A helical minibinder against phosphoribosyl-AMP cyclohydrolase

A tryptophan offered its broad indole ring from a strand of the target, phosphoribosyl-AMP cyclohydrolase of Corynebacterium diphtheriae. The site also held nonpolar strand residues, a loop of serine and arginine, and an acidic loop. All structures and outcomes described here came from computation, and none was measured in an experiment.

Target sequence: MDDPASYELDPSIAQRVKFNSAGLVPAVVQSTDGEVLMLAWMDAHALAYTIATRKGTYFSRSRNEYWIKGLTSGHTQQVTGLQLDCDGDTVLMTVVQQGGACHTGDRTCFDADVII

Starting binder, 84 residues: NLEEMMMLEEIMMLTEEARRLIFMIRNNIDENDEFFMSIFRILKNEHKEIVEEEKDLKRKIRRLEFLVQQLSVLYSLVMKKKAQ

In silico complex, binder last:
């Protein structure tokens, strides 16, 4: 399995991002229509993996591990845009989500598909 | 059993962490900021729904973990805007 932790963020991008003291940056994840789908934390590895793979990838503070949207059948979050705010301390991520998660019998559908 | 007890303890900890974050956001959010307020209202409703209605312990933990993560991001954004 491909591990986000093995991906290094390009130094030219890394210097533009203001990570907090925990090495994290907030991300606002929106649809192509501009609707906020979820809020998440990202570290440098999550950013690097997202850039390399176009899969929305987030850091779970409670589990101390990465969460990769789109690994389960029928759930995809394809990244079409990745922007920093003018201060470099917030990521705006634009995605196309493809439904079908609930049709797999997975009771965590609500955990995967936050509309805002 | 021990596994169930551990899950219930984790649920209690996560529920309280979400409550603390909601309190902190409430005390700092600009009520006239419709972008942040709309997100805040939805996250508060999700907290209530999880606590009151979710019966599957593992799913409850996952939903609470995700909720706490989102609340912590919202709090960070609220405090950033307040400092501007």
């Amino acid at each position: 399995m491909d591990d986000p932790a093995s991906y290094e963020l390009d130094p030219s991008i890394a210097q533009r991002v203001k990570f907090n003291s925990a090495g994290l940056v907030p991300a606002v994840v929106q649809s192509t229509d501009g609707e906020v789908l979820m809020l998440a934390w990202m570290d440098a590895h999550a950013l690097a993996y997202t850039i390399a793979t176009r899969k929305g990838t987030y850091f779970s503070r409670s589990r101390n591990e990465y969460w990769i949207k789109g690994l389960t059948s029928g759930h995809t979050q394809q990244v079409t845009g990745l922007q920093l705010d003018c201060d470099g301390d917030t990521v705006l991520m634009t995605v196309v989500q493809q439904g079908g998660a609930c049709h797999t019998g997975d009771r965590t559908c609500f955990d995967a598909d936050v509309i805002i | 059993n021990l596994e169930e007890m551990m899950m219930l303890e984790e649920i209690m900890m996560l529920t309280e962490e979400a409550r603390r974050l909601i309190f902190m956001i409430r005390n700092n959010i600009d009520e006239n900021d419709e972008f942040f307020m709309s997100i805040f209202r939805i996250l508060k409703n999700e907290h209530k729904e999880i606590v009151e209605e979710e019966k599957d312990l593992k799913r409850k933990i996952r939903r609470l973990e995700f909720l706490v993560q989102q609340l912590s991001v919202l709090y960070s954004l609220v405090m950033k805007k307040k400092a501007q």

That tryptophan, Trp41, met Gln69, Ser72, Val73 and Ser76 of the binder's third helix. The same helix formed salt bridges on either side, through Glu65 and Lys80, while Phe35 of the second helix rested on target Val36. Each variant was made from the best design so far, called the incumbent.

Variant 1. R59E+E65F changed binder Arg59, which had no regular partner, and Glu65, which formed a salt bridge with target Arg63. The pair was predicted to be harmful and was dropped. The binder shifted, laying Phe65 against target Ser62 and Arg63, while Glu59 hydrogen-bonded to target Thr104 but approached Asp106. Giving up a salt bridge while bringing like charges together may have accounted for the loss.

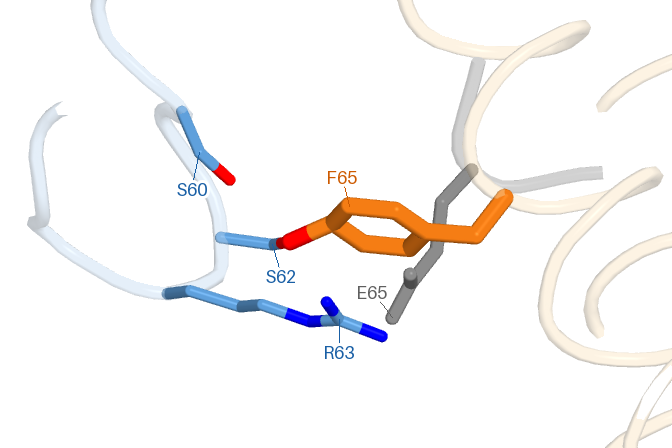
E65F is shown with target Ser60, Ser62 and Arg63, with the old side chain gray, the new one orange and target residues blue. Dashes in these pictures mark polar contacts in a single prediction; the discussion ignores those that don't recur across predictions.

Variant 2. E65H+K80R replaced the same glutamate along with binder Lys80, which paired with target Asp85 and Asp89 and hydrogen-bonded to Thr90. The result was neither a predicted gain nor a loss, and the starting design stayed. In a shifted pose, His65 hydrogen-bonded to target Ser62, and Arg80 held Asp89 and Thr90 but not Asp85. New and lost interactions perhaps balanced.

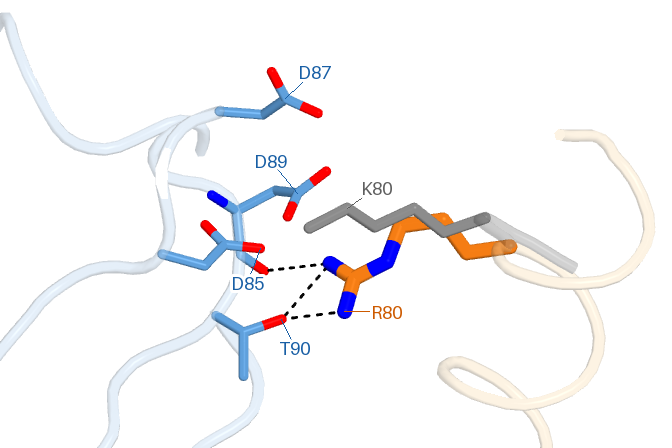
K80R is shown with target Asp85, Asp87, Asp89 and Thr90.

Variant 3. In I42R+E65H, histidine again replaced the partner of target Arg63, now alongside a mutation of Ile42, a second-helix residue with no lasting target contact. This was predicted to be helpful, and it became the incumbent. Arg42 lay against target Phe110, and His65 hydrogen-bonded to Ser62 while touching Arg63. Comparison with variant 2 hinted at a role for Arg42, but the two also differed at position 80, so neither mutation could take sole credit.

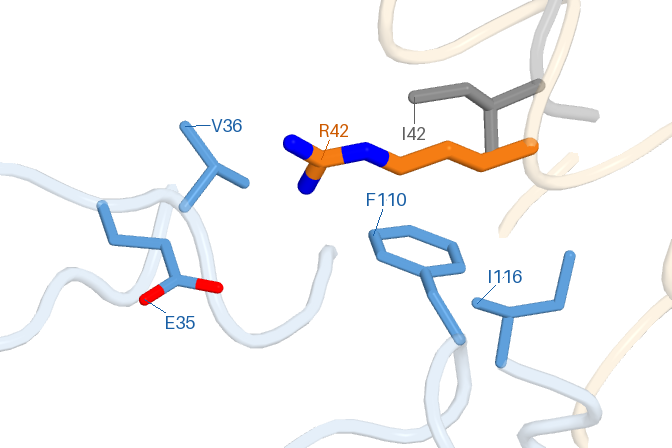
I42R is shown with target Glu35, Val36, Phe110 and Ile116.

Variant 4. E46N+V73Y altered binder Glu46, which had no settled contact, and Val73, which nestled among target Pro26, Leu39, Ala40 and Trp41. A large predicted loss followed, and the incumbent stood. The binder could not be placed reliably, so no new contacts could be read. Tyrosine was plausibly too large for the nonpolar space that valine had filled, although it was not tested alone.

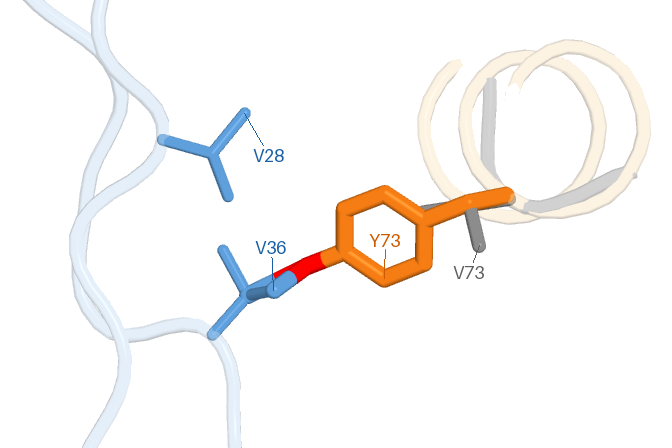
V73Y is shown with target Val28 and Val36, with the old binder superimposed on the new pose.

Variant 5. R59E+F66L reversed the charge of the unengaged binder Arg59 and shrank Phe66, which lay against target Met38 and Trp67. The combination was predicted to be harmless but was not adopted. Glu59 found no regular partner, and Leu66 kept Trp67 while losing Met38. A smaller hydrophobic side chain apparently sufficed here.

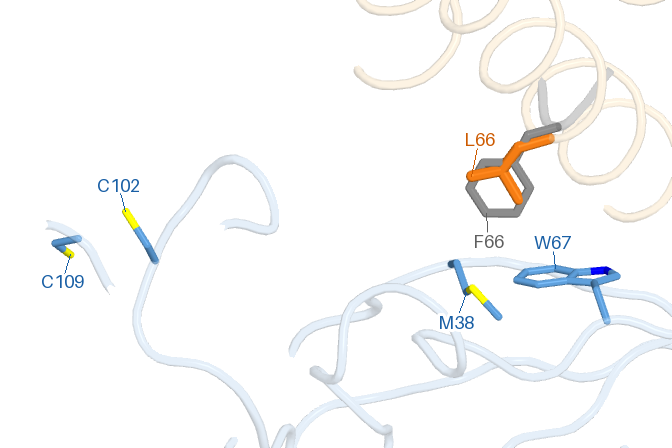
F66L is shown with target Met38, Trp67, Cys102 and Cys109.

Variant 6. R62L+F66W enlarged that same neighbor of target Met38 and Trp67 and replaced binder Arg62, which had no persistent contact. It was set aside as a predicted loss. Leu62 reached target His103, Trp66 touched only Trp67, and binder Ile39 moved from target Val36 to Phe110. Because losing Met38 had been tolerated in variant 5, disturbed packing from either mutation seemed the likelier cause.

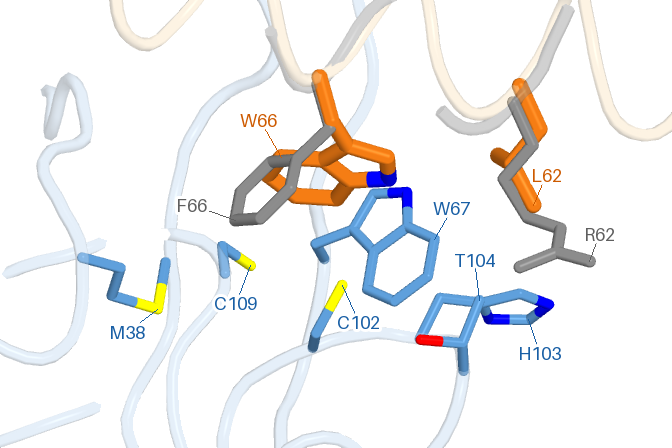
R62L+F66W is shown with target Met38, Trp67, Cys102, His103, Thr104 and Cys109.

Variant 7. H65K+Q69D changed the residues facing the serine and arginine loop. Binder His65 had contacted target Ser62 and Arg63, while Gln69 had touched Ser60 and hydrogen-bonded to the Arg61 backbone. A predicted gain made this the new incumbent. Asp69 hydrogen-bonded to target Ser60 and Ser62 and to the backbone of Arg61 and Ser62. Lys65 lay along Ser62 and Arg63, bonding to the serine through its own backbone. Hydroxyls and backbone amides are good donors to a carboxylate, so the network around Asp69 was a likely contributor, though the mutations came together.

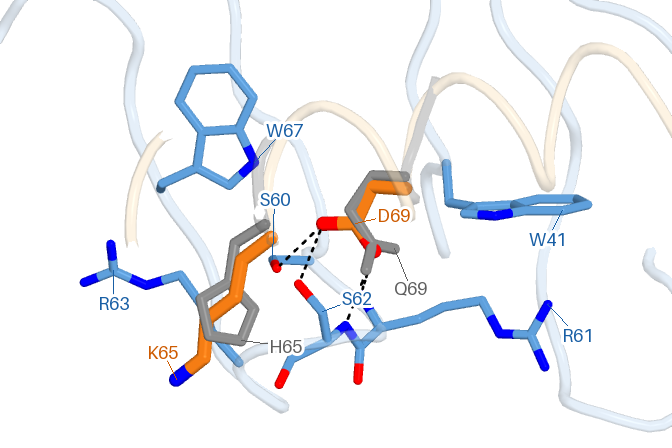
H65K+Q69D is shown with target Trp41, Ser60, Arg61, Ser62, Arg63 and Trp67.

Variant 8. D69L+K80N replaced the aspartate at the center of that network and the lysine that engaged target Asp85, Asp89 and Thr90. It was predicted to be very harmful and was discarded. Leu69 only grazed target Trp41 and Trp67, and Asn80 scarcely reached Pro26 and Asp89. The probable cause was the loss of polar attachments at both loops, since a leucine side chain cannot hydrogen-bond and asparagine carries no charge.

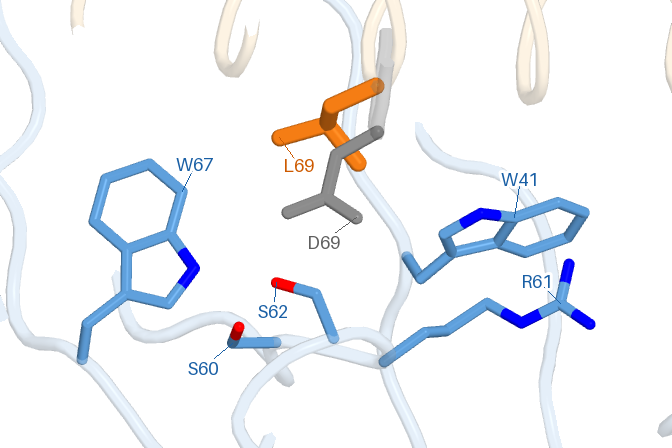
D69L is shown with target Trp41, Ser60, Arg61, Ser62 and Trp67.

Variant 9. R42I+D69Q restored the starting residues in place of Arg42, which rested on target Phe110, and Asp69, which bonded to Ser60 through Ser62. The predicted loss was large, leaving the incumbent in place. Ile42 still met Phe110, but Gln69 merely brushed its surroundings, and binder Lys65 lost Ser62. The longer, neutral amide seemed a poor substitute for aspartate, although position 42 may have shared the blame.

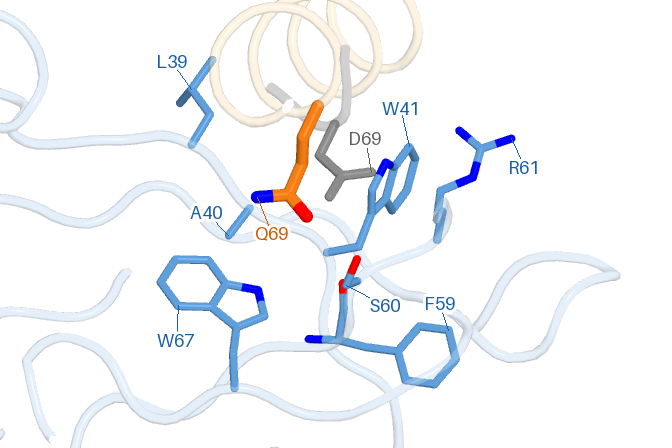
D69Q is shown with target Leu39 through Trp41, Phe59 through Arg61, and Trp67.

Variant 10. R42L+Q70I put aliphatic residues in place of Arg42, beside target Phe110, and Gln70, which touched target Leu39 and hydrogen-bonded to its backbone. Predicted to be strongly harmful, the pair was rejected. Leu42 retained Phe110 and Ile70 met Leu39, Ile115 and Ile116, but the backbone bond vanished and binder Phe66 left Met38 and Trp67. Added nonpolar contact probably could not make up for leaving a strand's backbone group without its partner.

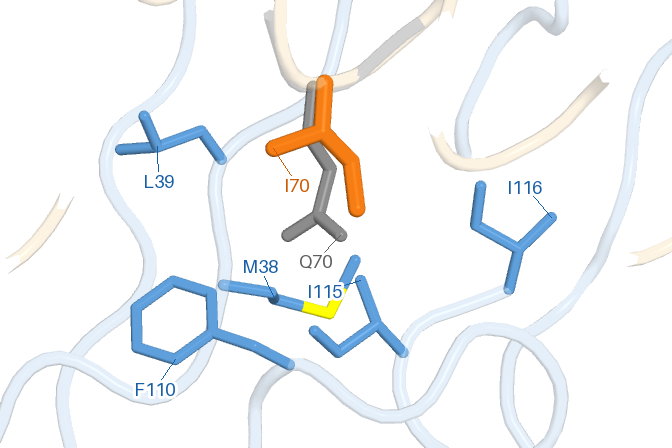
Q70I is shown with target Met38, Leu39, Phe110, Ile115 and Ile116.

Variant 11. R42M+S76I exchanged the arginine on target Phe110 and the serine that sat against target Trp41. The prediction was essentially unchanged, as was the incumbent. Met42 made only glancing contact with target Val36 and Leu37, while Ile76 stayed on Trp41. The indole surface appeared to accept either a small polar or a branched nonpolar neighbor at position 76.

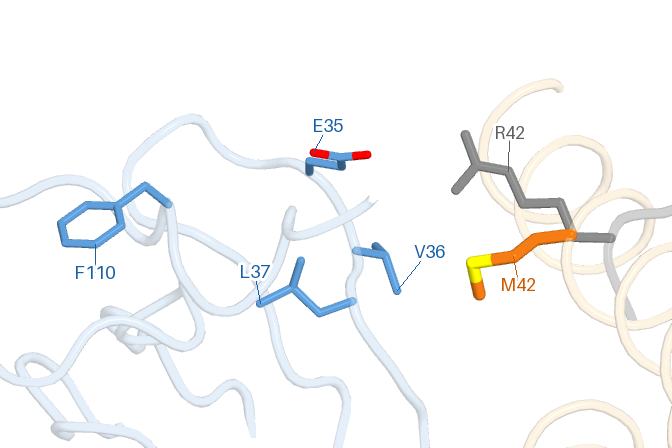
R42M is shown with target Glu35, Val36, Leu37 and Phe110.

Variant 12. I39Y+F66M mutated binder Ile39, which leaned on target Val36, and Phe66, the partner of target Met38 and Trp67. The outcome was a large predicted loss, and neither was kept. Met66 touched target Trp67 and Val114. Binder Tyr39 pressed against target Met38 and Leu39 and hydrogen-bonded to the Leu39 backbone, while binder Gln70 lost its hold there. The tyrosine may thus have displaced the glutamine.

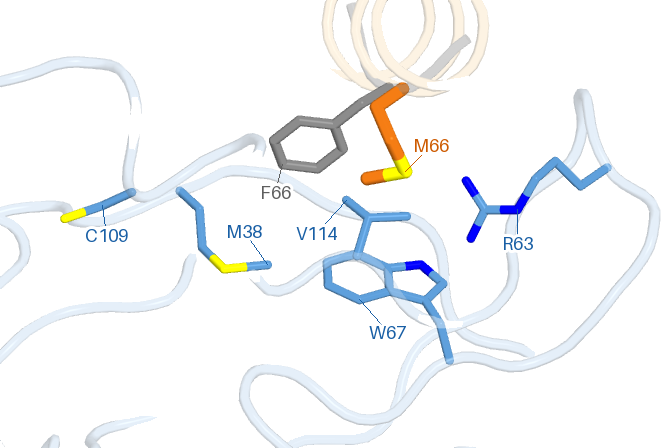
F66M is shown with target Met38, Arg63, Trp67, Cys109 and Val114.

Variant 13. N45S+R62D+K80I involved binder Asn45, which lacked a regular contact, Arg62, which skimmed target Arg63, and Lys80, which engaged the acidic loop. The set was predicted to be slightly helpful and was carried forward. Ser45 remained unengaged, Asp62 formed a salt bridge with Arg63, and Ile80 rested on target Asp89 without the lysine's polar bonds. The new charge pair may have narrowly outweighed those losses and the approach of binder Lys65 to the like-charged Arg63.

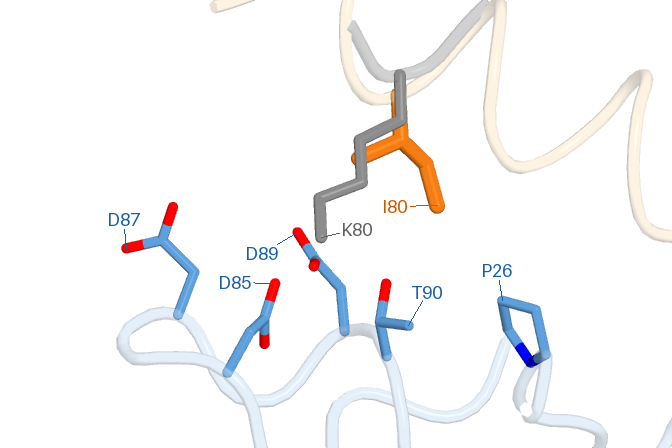
K80I is shown with target Pro26, Asp85, Asp87, Asp89 and Thr90.

Variant 14. E49R+D69Q+S72E changed the unengaged binder Glu49, the loop-bound Asp69, and Ser72, which hydrogen-bonded to target Trp41. Together they were predicted to be harmful, so the incumbent remained. Arg49 found no partner, while Glu72 kept the Trp41 bond and added a salt bridge to target Arg61. Gln69 turned toward target Ala40 and the Leu39 backbone. As in variant 9, losing the aspartate's network was a likely cost.

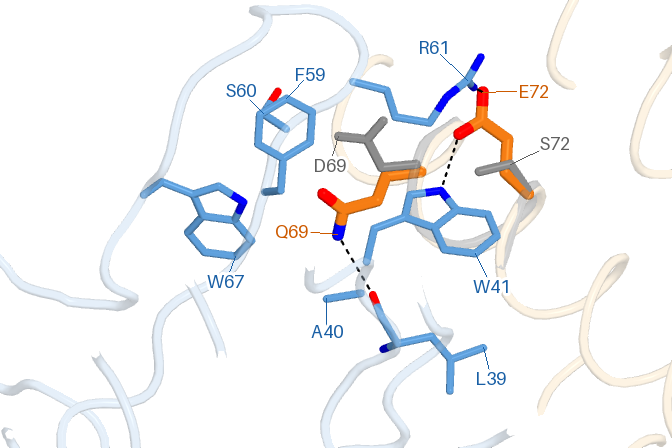
D69Q+S72E is shown with target Leu39 through Trp41, Phe59 through Arg61, and Trp67.

Variant 15. R42M+I61V replaced Arg42, which in this incumbent hydrogen-bonded to the backbone of target Val36, and Ile61, which made no consistent target contact. A predicted loss ruled the pair out. Neither new residue engaged the target steadily. Methionine had been tolerated in variant 11, where arginine had no such bond to lose, so that bond may have mattered. An effect of Val61 on the binder's own packing was also possible.

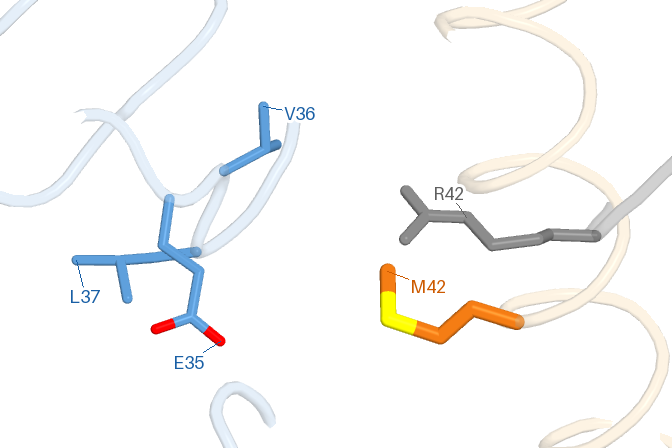
R42M is shown with target Glu35, Val36 and Leu37.

Variant 16. K65H+Q70W altered Lys65, which lay along target Ser62 and Arg63, and Gln70, the partner of the Leu39 backbone. This was predicted to be severely harmful and went no further. His65 stayed on the loop, but Trp70 settled on target Leu37 and Met38 without the backbone bond, and binder Phe66 lost Met38. As in variants 10 and 12, the missing bond to Leu39 offered a plausible explanation.

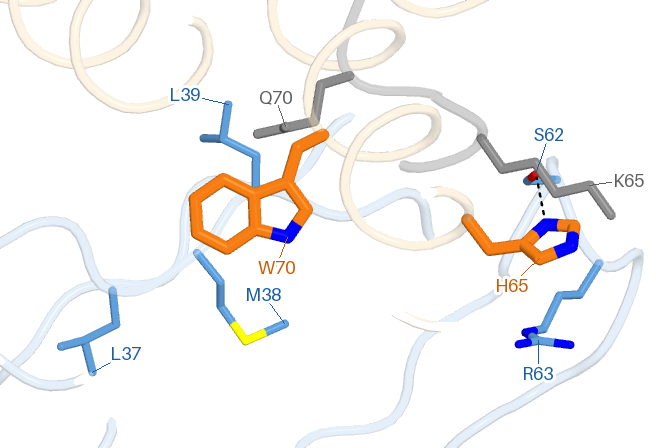
K65H+Q70W is shown with target Leu37, Met38, Leu39, Ser62 and Arg63.

Variant 17. K65H+S72D combined the same mutation beside target Ser62 and Arg63 with replacement of the serine bonded to Trp41. It was predicted to be harmless, without displacing the incumbent. His65 hydrogen-bonded to Ser62, and Asp72 retained Trp41 while pairing with target Arg61. Hydrogen bonds lost by binder Arg42 and Asp69 may have offset that salt bridge. The tolerance of His65 here pointed to Trp70 as the main liability in variant 16.

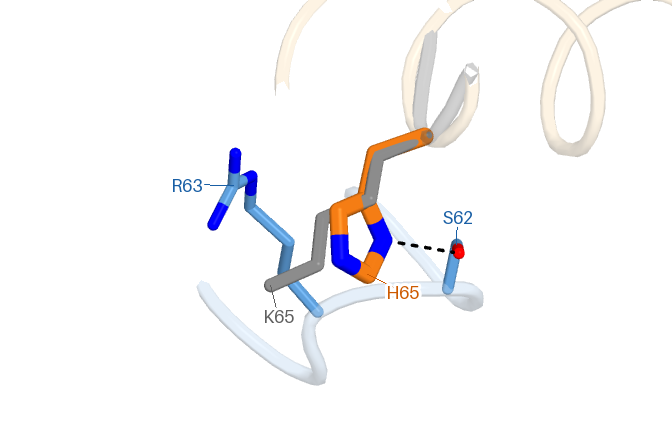
K65H is shown with target Ser62 and Arg63, with the old binder superimposed on the new pose.

The best design overall was variant 13, which carried I42R+N45S+R62D+E65K+Q69D+K80I. It represented a large predicted gain over the start, and its interface was modelled with confidence.

Final sequence: NLEEMMMLEEIMMLTEEARRLIFMIRNNIDENDEFFMSIFRRLKSEHKEIVEEEKDLKRKIDRLKFLVDQLSVLYSLVMIKKAQ

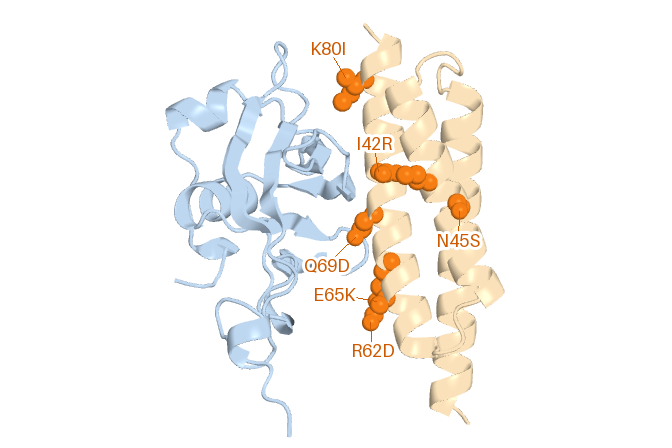
The whole final complex is shown with the target pale blue, the binder pale orange and the side chains that differ from the start as orange spheres.

Against this target, the predictions favored a helix with well-placed polar groups beside compact nonpolar ones. The clearest preferences were aspartate at binder position 69, accepting hydrogen bonds from target Ser60 through Ser62, and glutamine at 70, bonding to the Leu39 backbone. Binder Val73 occupied the space beside target Trp41, supported by Leu74 and Leu77, which were never varied. Phenylalanine or leucine at 66 covered target Trp67. With less certainty, the predictions favored aspartate at 62, opposite target Arg63, and arginine at 42, near Val36.

Other binder positions appeared more permissive: 65 accepted lysine or histidine, 72 serine or aspartate, 76 serine or isoleucine, and 80 lysine, arginine or isoleucine. The predictions disfavored variants that replaced Asp69 or Gln70, or that introduced bulky aromatic residues such as tyrosine at 39 or 73, phenylalanine at 65 and tryptophan at 66. Because every variant combined mutations, these preferences remained inferences, but new nonpolar contacts repeatedly failed to compensate in the models for lost hydrogen bonds to the target's strand and serine-bearing loop.